# Editing a minibinder against a bdelloid calmodulin-lysine N-methyltransferase

The starting design is a 90-residue minibinder that lies across a surface made mostly of loops on its target, the calmodulin-lysine N-methyltransferase of Bdelloidea. All structures here are computed, and each effect on binding is a prediction drawn from the modelled interface, not a measurement.

Target: MAKLKICYLNVFESHMFPLTTLLNEHDEPLEIYQTKIGSVGSWCWESAICLAEYCYDHMFDRFKNKRIVEIGSGTGIVGLQLCALGGNVTLTDREEYLELIDFNIKKNQNMLTGTAQGKTLFWGDEINENEDYFQNLDFVIVANCVYHSIELDELIKTICNLCPENSQTSLLCCYELRNDGIRRLVDEFHEKLREKKFSVHPIEQKDLRSKYQNDYNAIVTCQRS

Starting design: LSDLMDNAFKQKLPSDVTAEEFVDGLKNEGYEVVKEIEEGDAKTYVLKKPVPGKEEKLVLVVRVVPKEEDGKKFSEVQLLFIDEEDIEKV

Predicted complex (target, then binder):
């Protein structure tokens, strides 16, 4: 089997991830690749899949021609789902994940009804005004980025740079609340968002697919006043 | 240990990837193995990764458990981030 960088990205096929569970707006399947060896940033985490499917189930018509940025995209699974629903998505992560993001964009190109591009974005960095793909956003996506406290303030800064006060930008977040430490961390993250004038609105468990109706998959929507 | 991992994220490990090869991928991302535990057929690794400019380190528990379903054998990998103070509970 292919290893690491180029070999893994070019020939890697996720056998551990059911590709048929994600559909574009024409009910055609998406294939999202992840690495076979261990990687935090290159695996499709359960809560990201849950959010992607929630968007298909409950927000099917909300993304067409919308401007979208995903923070910490990893495999790009959520951003690519939104692109497959017609969104114009900039998928972002650290530089080392751009090859995987670009691979998944190319692999799914015929299924994407919107547009997709990969860009670097380090949490806490200033946003360049000449980077128009970071401006006038309809949605910002933060999928499973809150699992340790270490860069929480940097993440908040990046969210605030992408979501101006009094804008119509919607922030969508998902989490895996697998222990009390992560639950407290997510509570702190929500408190910091509220300090920046975001409202936080949890999605009810009954609206998730039954396989995600558990104690640890969670989705919130946020608006900034 | 197995109680700690009850709510861990779980996936099947690809049949051509060993636990050691899986963990090597994490080492390439800057994780260092700081504890290894064997419980029967299960292997557990505790890994730490420094974050530049921060005193705290990311702590990831990786547990690989042999499983059988309908006569087919496979390995399950279980992943859980924990607080550094909780390493002693592993």
């Amino acid at each position: 089997m292919a290893k690491l960088k180029i070999c893994y990205l070019n020939v890697f096929e996720s056998h551990m991830f059911p590709l048929t569970t994600l559909l574009n707006e024409h009910d055609e399947p998406l294939e999202i690749y992840q690495t076979k060896i261990g990687s935090v940033g290159s695996w499709c985490w359960e809560s990201a899949i849950c959010l992607a499917e929630y968007c298909y189930d409950h927000m099917f018509d909300r993304f067409k021609n919308k401007r979208i940025v995903e923070i910490g995209s990893g495999t790009g699974i959520v951003g690519l789902q939104l692109c497959a629903l017609g969104g114009n998505v900039t998928l972002t992560d650290r530089e080392e994940y751009l090859e995987l993001i670009d691979f998944n964009i190319k692999k799914n190109q015929n299924m994407l009804t919107g547009t997709a591009q990969g860009k670097t974005l380090f949490w806490g960095d200033e946003i360049n005004e000449n980077e128009d793909y970071f401006q006038n956003l309809d949605f910002v996506i933060v999928a499973n980025c809150v699992y340790h406290s270490i860069e929480l303030d940097e993440l908040i800064k990046t969210i605030c740079n992408l979501c101006p006060e009094n804008s119509q930008t919607s922030l969508l977040c998902c989490y895996e609340l697998r222990n009390d430490g992560i639950r407290r961390l997510v509570d702190e993250f929500h408190e910091k968002l509220r300090e920046k004038k975001f409202s936080v609105h949890p999605i009810e468990q009954k609206d998730l697919r039954s396989k995600y109706q558990n104690d640890y998959n969670a989705i919130v929507t946020c608006q900034r006043s | 240990l197995s109680d700690l991992m009850d709510n861990a994220f779980k996936q099947k490990l690809p049949s051509d990837v060993t636990a050691e090869e899986f963990v090597d991928g994490l080492k390439n991302e800057g994780y260092e193995v700081v504890k290894e535990i064997e419980e029967g057929d299960a292997k557990t690794y505790v890994l730490k990764k420094p974050v530049p400019g921060k005193e705290e380190k990311l702590v990831l528990v990786v547990r690989v458990v042999p499983k059988e379903e309908d006569g087919k054998k496979f390995s399950e990998v279980q992943l859980l981030f924990i607080d550094e103070e909780d390493i002693e509970k592993v």

The binder's strands bring F9, Q11, V77 and L79 against target W43, with F9 and L79 also reaching target W45. On its second helix, F22 and L26 form backbone hydrogen bonds with target G38, while E29 bonds to target S39 and V40. Binder D16 pairs with target K36, the backbone of N7 and A8 holds target R178, and V51, K54 and L58 gather around target I150. This design is the first baseline, and any variant that improves on the baseline replaces it. Residues belong to the binder unless marked as the target's.

1. V51→I with V77→A leaves the prediction about level. I51 meets target I150 as valine did, while A77 only grazes target W43. Neighbours appear to compensate: L13 reaches target W43 and P52 reaches target I150, which K54 and L58 leave. Neither edit is kept.

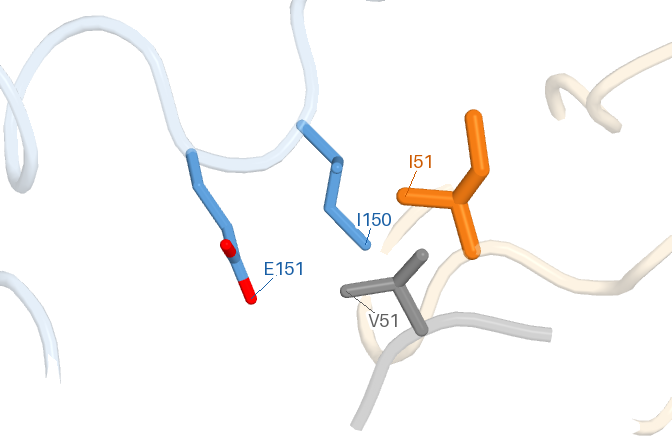
V51→I beside target I150 and E151, with the old side chain gray, the new one orange and target residues blue. The close-ups each come from a single predicted structure, whose polar contacts are dashed; the text follows the consensus of the predictions, so the two can differ.

2. F22→M makes little predicted difference. The phenylalanine lies against target I37, G38 and W43, whereas methionine keeps only the tryptophan contact and loses the backbone bond to target G38. The binder shifts, giving up the bonds from N7 and A8 to target R178 but settling L13 against target F17 and W43, which may offset the losses. F22 stays.

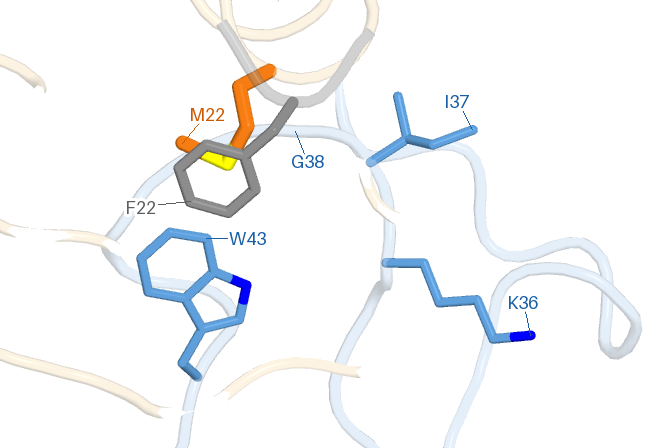
F22→M with target K36, I37, G38 and W43.

3. L58→I comes out ahead in the prediction. Leucine on this strand touches target H148 and I150; isoleucine touches only the histidine, and F81 gains a contact with target W45. A β-branched residue suits a strand and may seat the sheet better, though that is an inference. I58 joins the baseline.

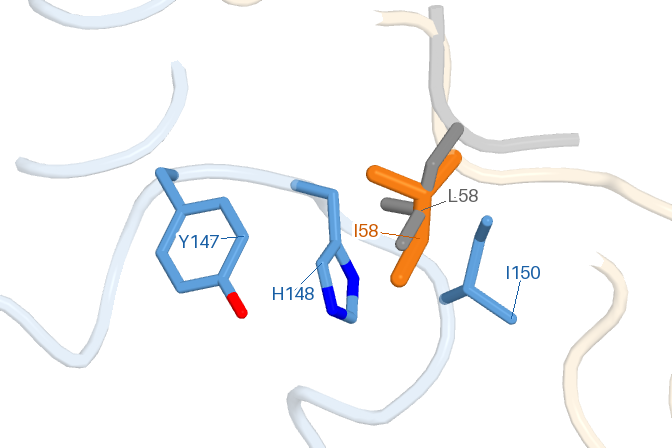
L58→I with target Y147, H148 and I150.

4. V17→W with F22→T is expected to hurt badly. The loop tryptophan extends valine's contact with target K36 to target T35 and W43, while T22 loses target I37 and G38, and the binder moves. Methionine lost those same contacts without penalty, so the cause may be the bulk of W17 or threonine's poor fit to a helix. Both are dropped.

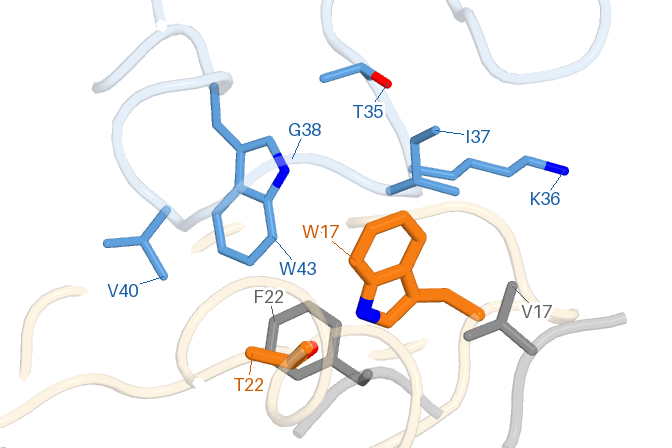
V17→W and F22→T with target T35, K36, I37, G38, V40 and W43.

5. With K54→Y, the prediction hardly moves. In the current baseline, this loop lysine rests on target I150 and forms a salt bridge with target E154. Tyrosine keeps the first contact, replaces the bridge with a hydrogen bond and adds target E151. It looks like an even trade, and K54 remains.

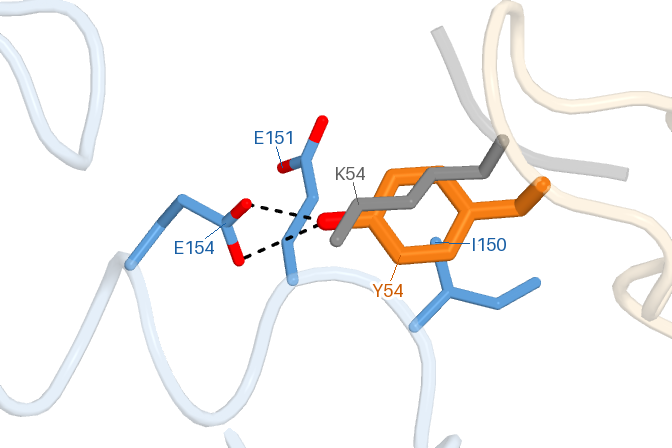
K54→Y with target I150, E151 and E154.

6. A8→E comes out behind in the prediction. Alanine only brushes target R178 in this baseline; the glutamate bonds to it through the backbone, and N7 also closes in. No salt bridge appears, so the charge may go unrewarded, but the contacts do not explain the loss. The edit is discarded.

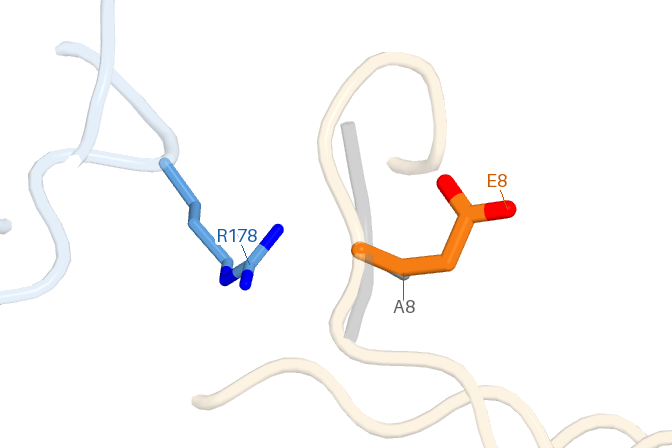
A8→E with target R178.

7. S2→D with Q11→R is expected to help. Position 2, on the first helix, has no lasting target contact either way. On the first strand, R11 keeps glutamine's contact with target W43 and adds target F17, while V77 leaves that tryptophan. Arginine's long chain and flat guanidinium suit aromatic neighbours, although the variant cannot separate the two edits. Both are carried forward.

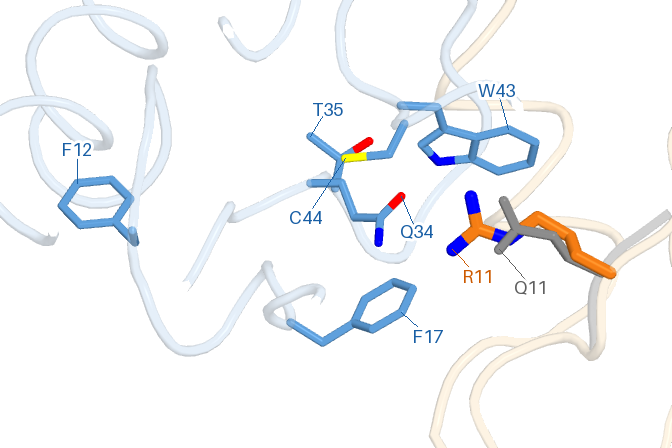
Q11→R with target F12, F17, Q34, T35, W43 and C44.

8. The prediction puts A8→F with F9→G behind the baseline. F8 retains the backbone bond to target R178 and adds nothing. F9 had lain against target W43, W45, E46 and R178, and glycine gives up nearly all of that. Lost packing, a looser strand or extra bulk at position 8 could each be responsible. The baseline stands.

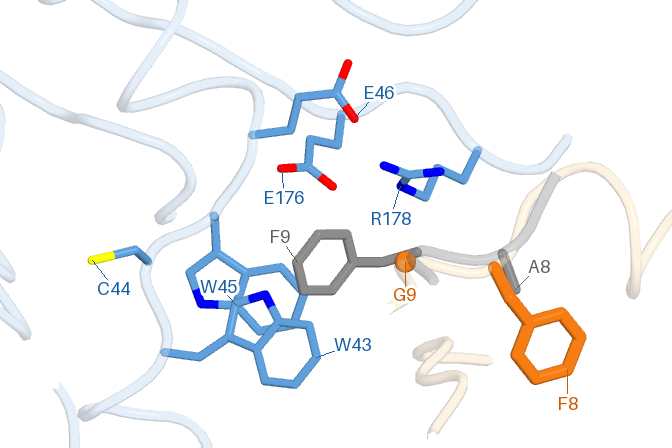
F9→G and A8→F with target W43, C44, W45, E46, E176 and R178.

9. F9→V with K54→R is predicted to be roughly neutral. Valine still reaches target W45 and R178, though L79 and F81 lose that tryptophan. R54 preserves lysine's contacts and adds a hydrogen bond to the backbone of target I150. Either the ring at position 9 is dispensable or the arginine makes up for it. Neither edit is adopted.

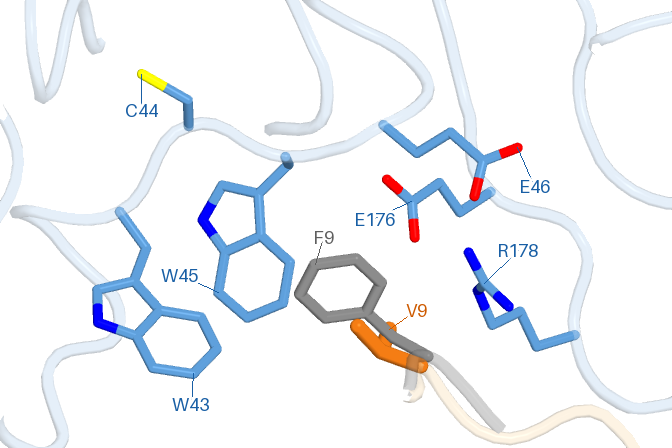
F9→V with target W43, C44, W45, E46, E176 and R178.

10. F9→S with A19→T moves ahead in the prediction. Of phenylalanine's partners, serine keeps only target W45, and position 19 on the second helix has no stable target contact before or after. E29 gains a bond to the backbone of target G41, but it did so in the neutral valine variant too. The contacts therefore leave the gain unexplained, and both edits enter the baseline without separate credit.

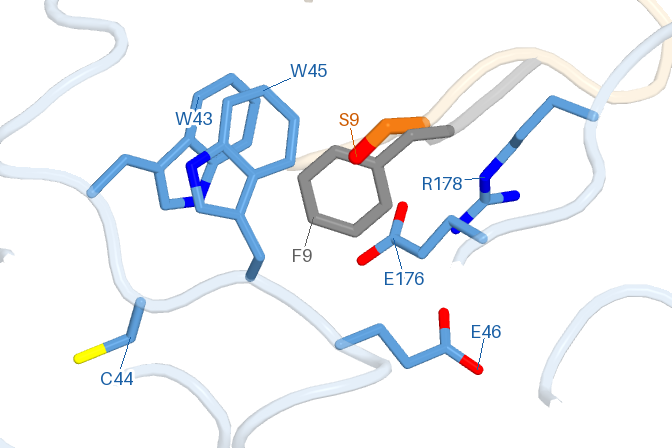
F9→S with target W43, C44, W45, E46, E176 and R178.

11. A8→P with K12→P roughly ties the baseline in the prediction. P8 maintains the backbone bond to target R178. P12 meets target M16 where lysine had no consistent partner, and N7 reaches target Y216. The added contacts bring no evident benefit, so the prolines are left out.

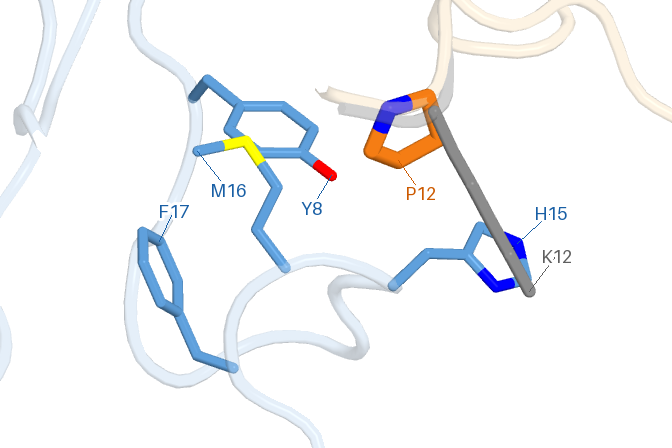
K12→P with target Y8, H15, M16 and F17.

12. R11→K with L60→E is expected to hurt. Lysine, like arginine, bonds to target Q34 and lies against target W43, and position 60 only skims target V40 in either form. Y31 and E56 gain bonds to target H148, while E29 and V51 lose packing with target Y97 and E151, respectively. The cost may come from losing the guanidinium or from charging a hydrophobic strand position. Neither edit survives.

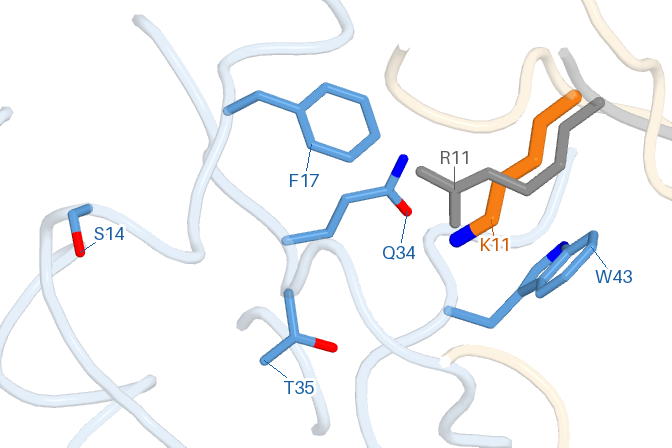
R11→K with target S14, F17, Q34, T35 and W43.

13. F22→K with L79→M falls behind in the prediction. K22 makes only glancing contact with the target loop around I37 and G38, and the backbone bond there disappears. M79 adds target W45 to leucine's contact with target W43, but R11 loses its bond to target Q34, and E29 its bonds to target G41 and Y97. A charge may suit position 22 poorly, especially near target K36, though M79 could contribute. Both are set aside.

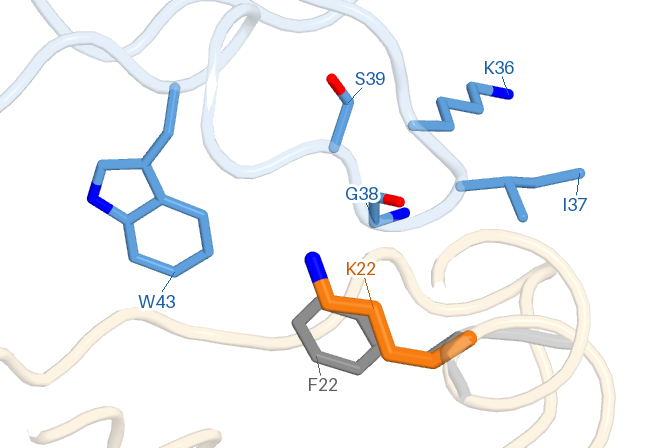
F22→K with target K36, I37, G38, S39 and W43.

14. A8→L is expected to weaken binding. The backbone bond to target R178 persists and N7 gains target Y216, but E29 loses its bond to target G41. Glutamate also fell behind here, as did the variant with phenylalanine, while the one with proline held level. This loop position seems to prefer a compact residue, and alanine stays.

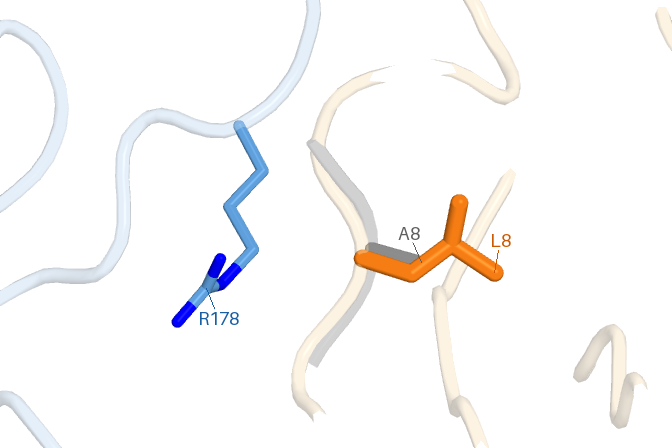
A8→L with target R178.

15. S9→W with E56→W comes out far behind in the prediction. W9 touches target W43 and R178 as well as serine's partner, target W45, whereas W56 loses the loop glutamate's contact with target I150. R11 also releases target Q34, and F22 loses target I37 and its bond to target G38. The added bulk may disturb the wider fit, but the blame cannot be assigned to one tryptophan. Neither is kept.

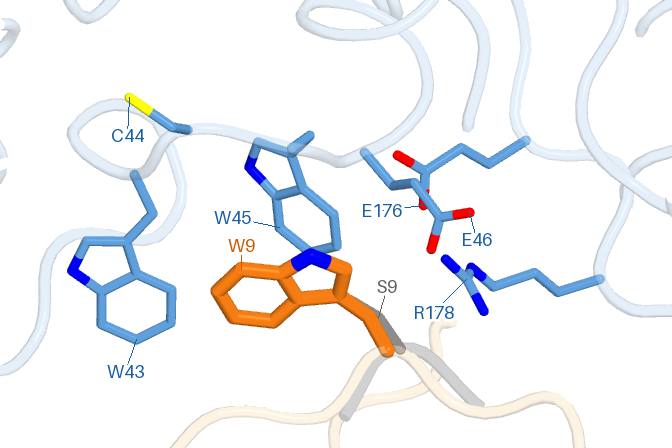
S9→W with target W43, C44, W45, E46, E176 and R178.

The best design is variant 10, which carries S2→D, F9→S, Q11→R, A19→T and L58→I. It comes out far ahead of the start in the prediction, and its interface is modelled with confidence.

Final design: LDDLMDNASKRKLPSDVTTEEFVDGLKNEGYEVVKEIEEGDAKTYVLKKPVPGKEEKIVLVVRVVPKEEDGKKFSEVQLLFIDEEDIEKV

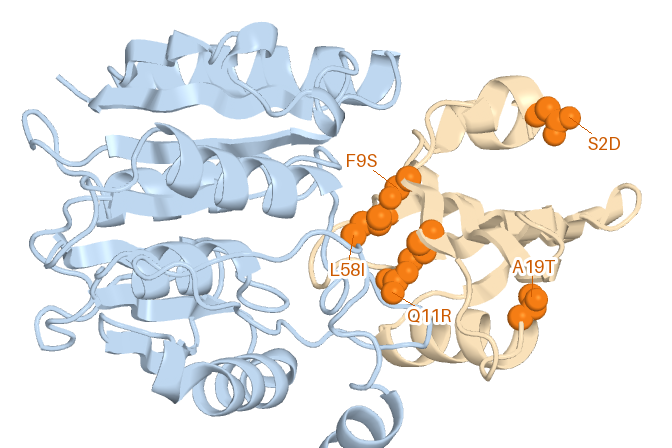
The final complex, with the target pale blue, the binder pale orange and side chains that differ from the start as orange spheres.

Against this target, the predictions favor a binder that combines backbone hydrogen bonds with modest hydrophobic packing. F22, L26 and E29 hold the target loop from I37 to G41, with phenylalanine or methionine suiting position 22 and an acidic side chain bonding from position 29. N7, A8, L80 and F81 engage target R178 and N179, while hydrophobic L79 and F81 cover target W43 and W45. The favored designs have arginine at 11, near target W43, and isoleucine at 58, against target H148. D16 and K54 supply salt bridges to target K36 and E154, though tyrosine serves about as well at 54.

The predictions also favor compact residues at positions 8 and 9, with alanine and serine in the best design. They argue against glutamate or leucine at 8. Less certainly, because these edits came in pairs, they discourage glycine at 9, threonine or lysine at 22, glutamate at 60, and tryptophan at 9, 17 or 56.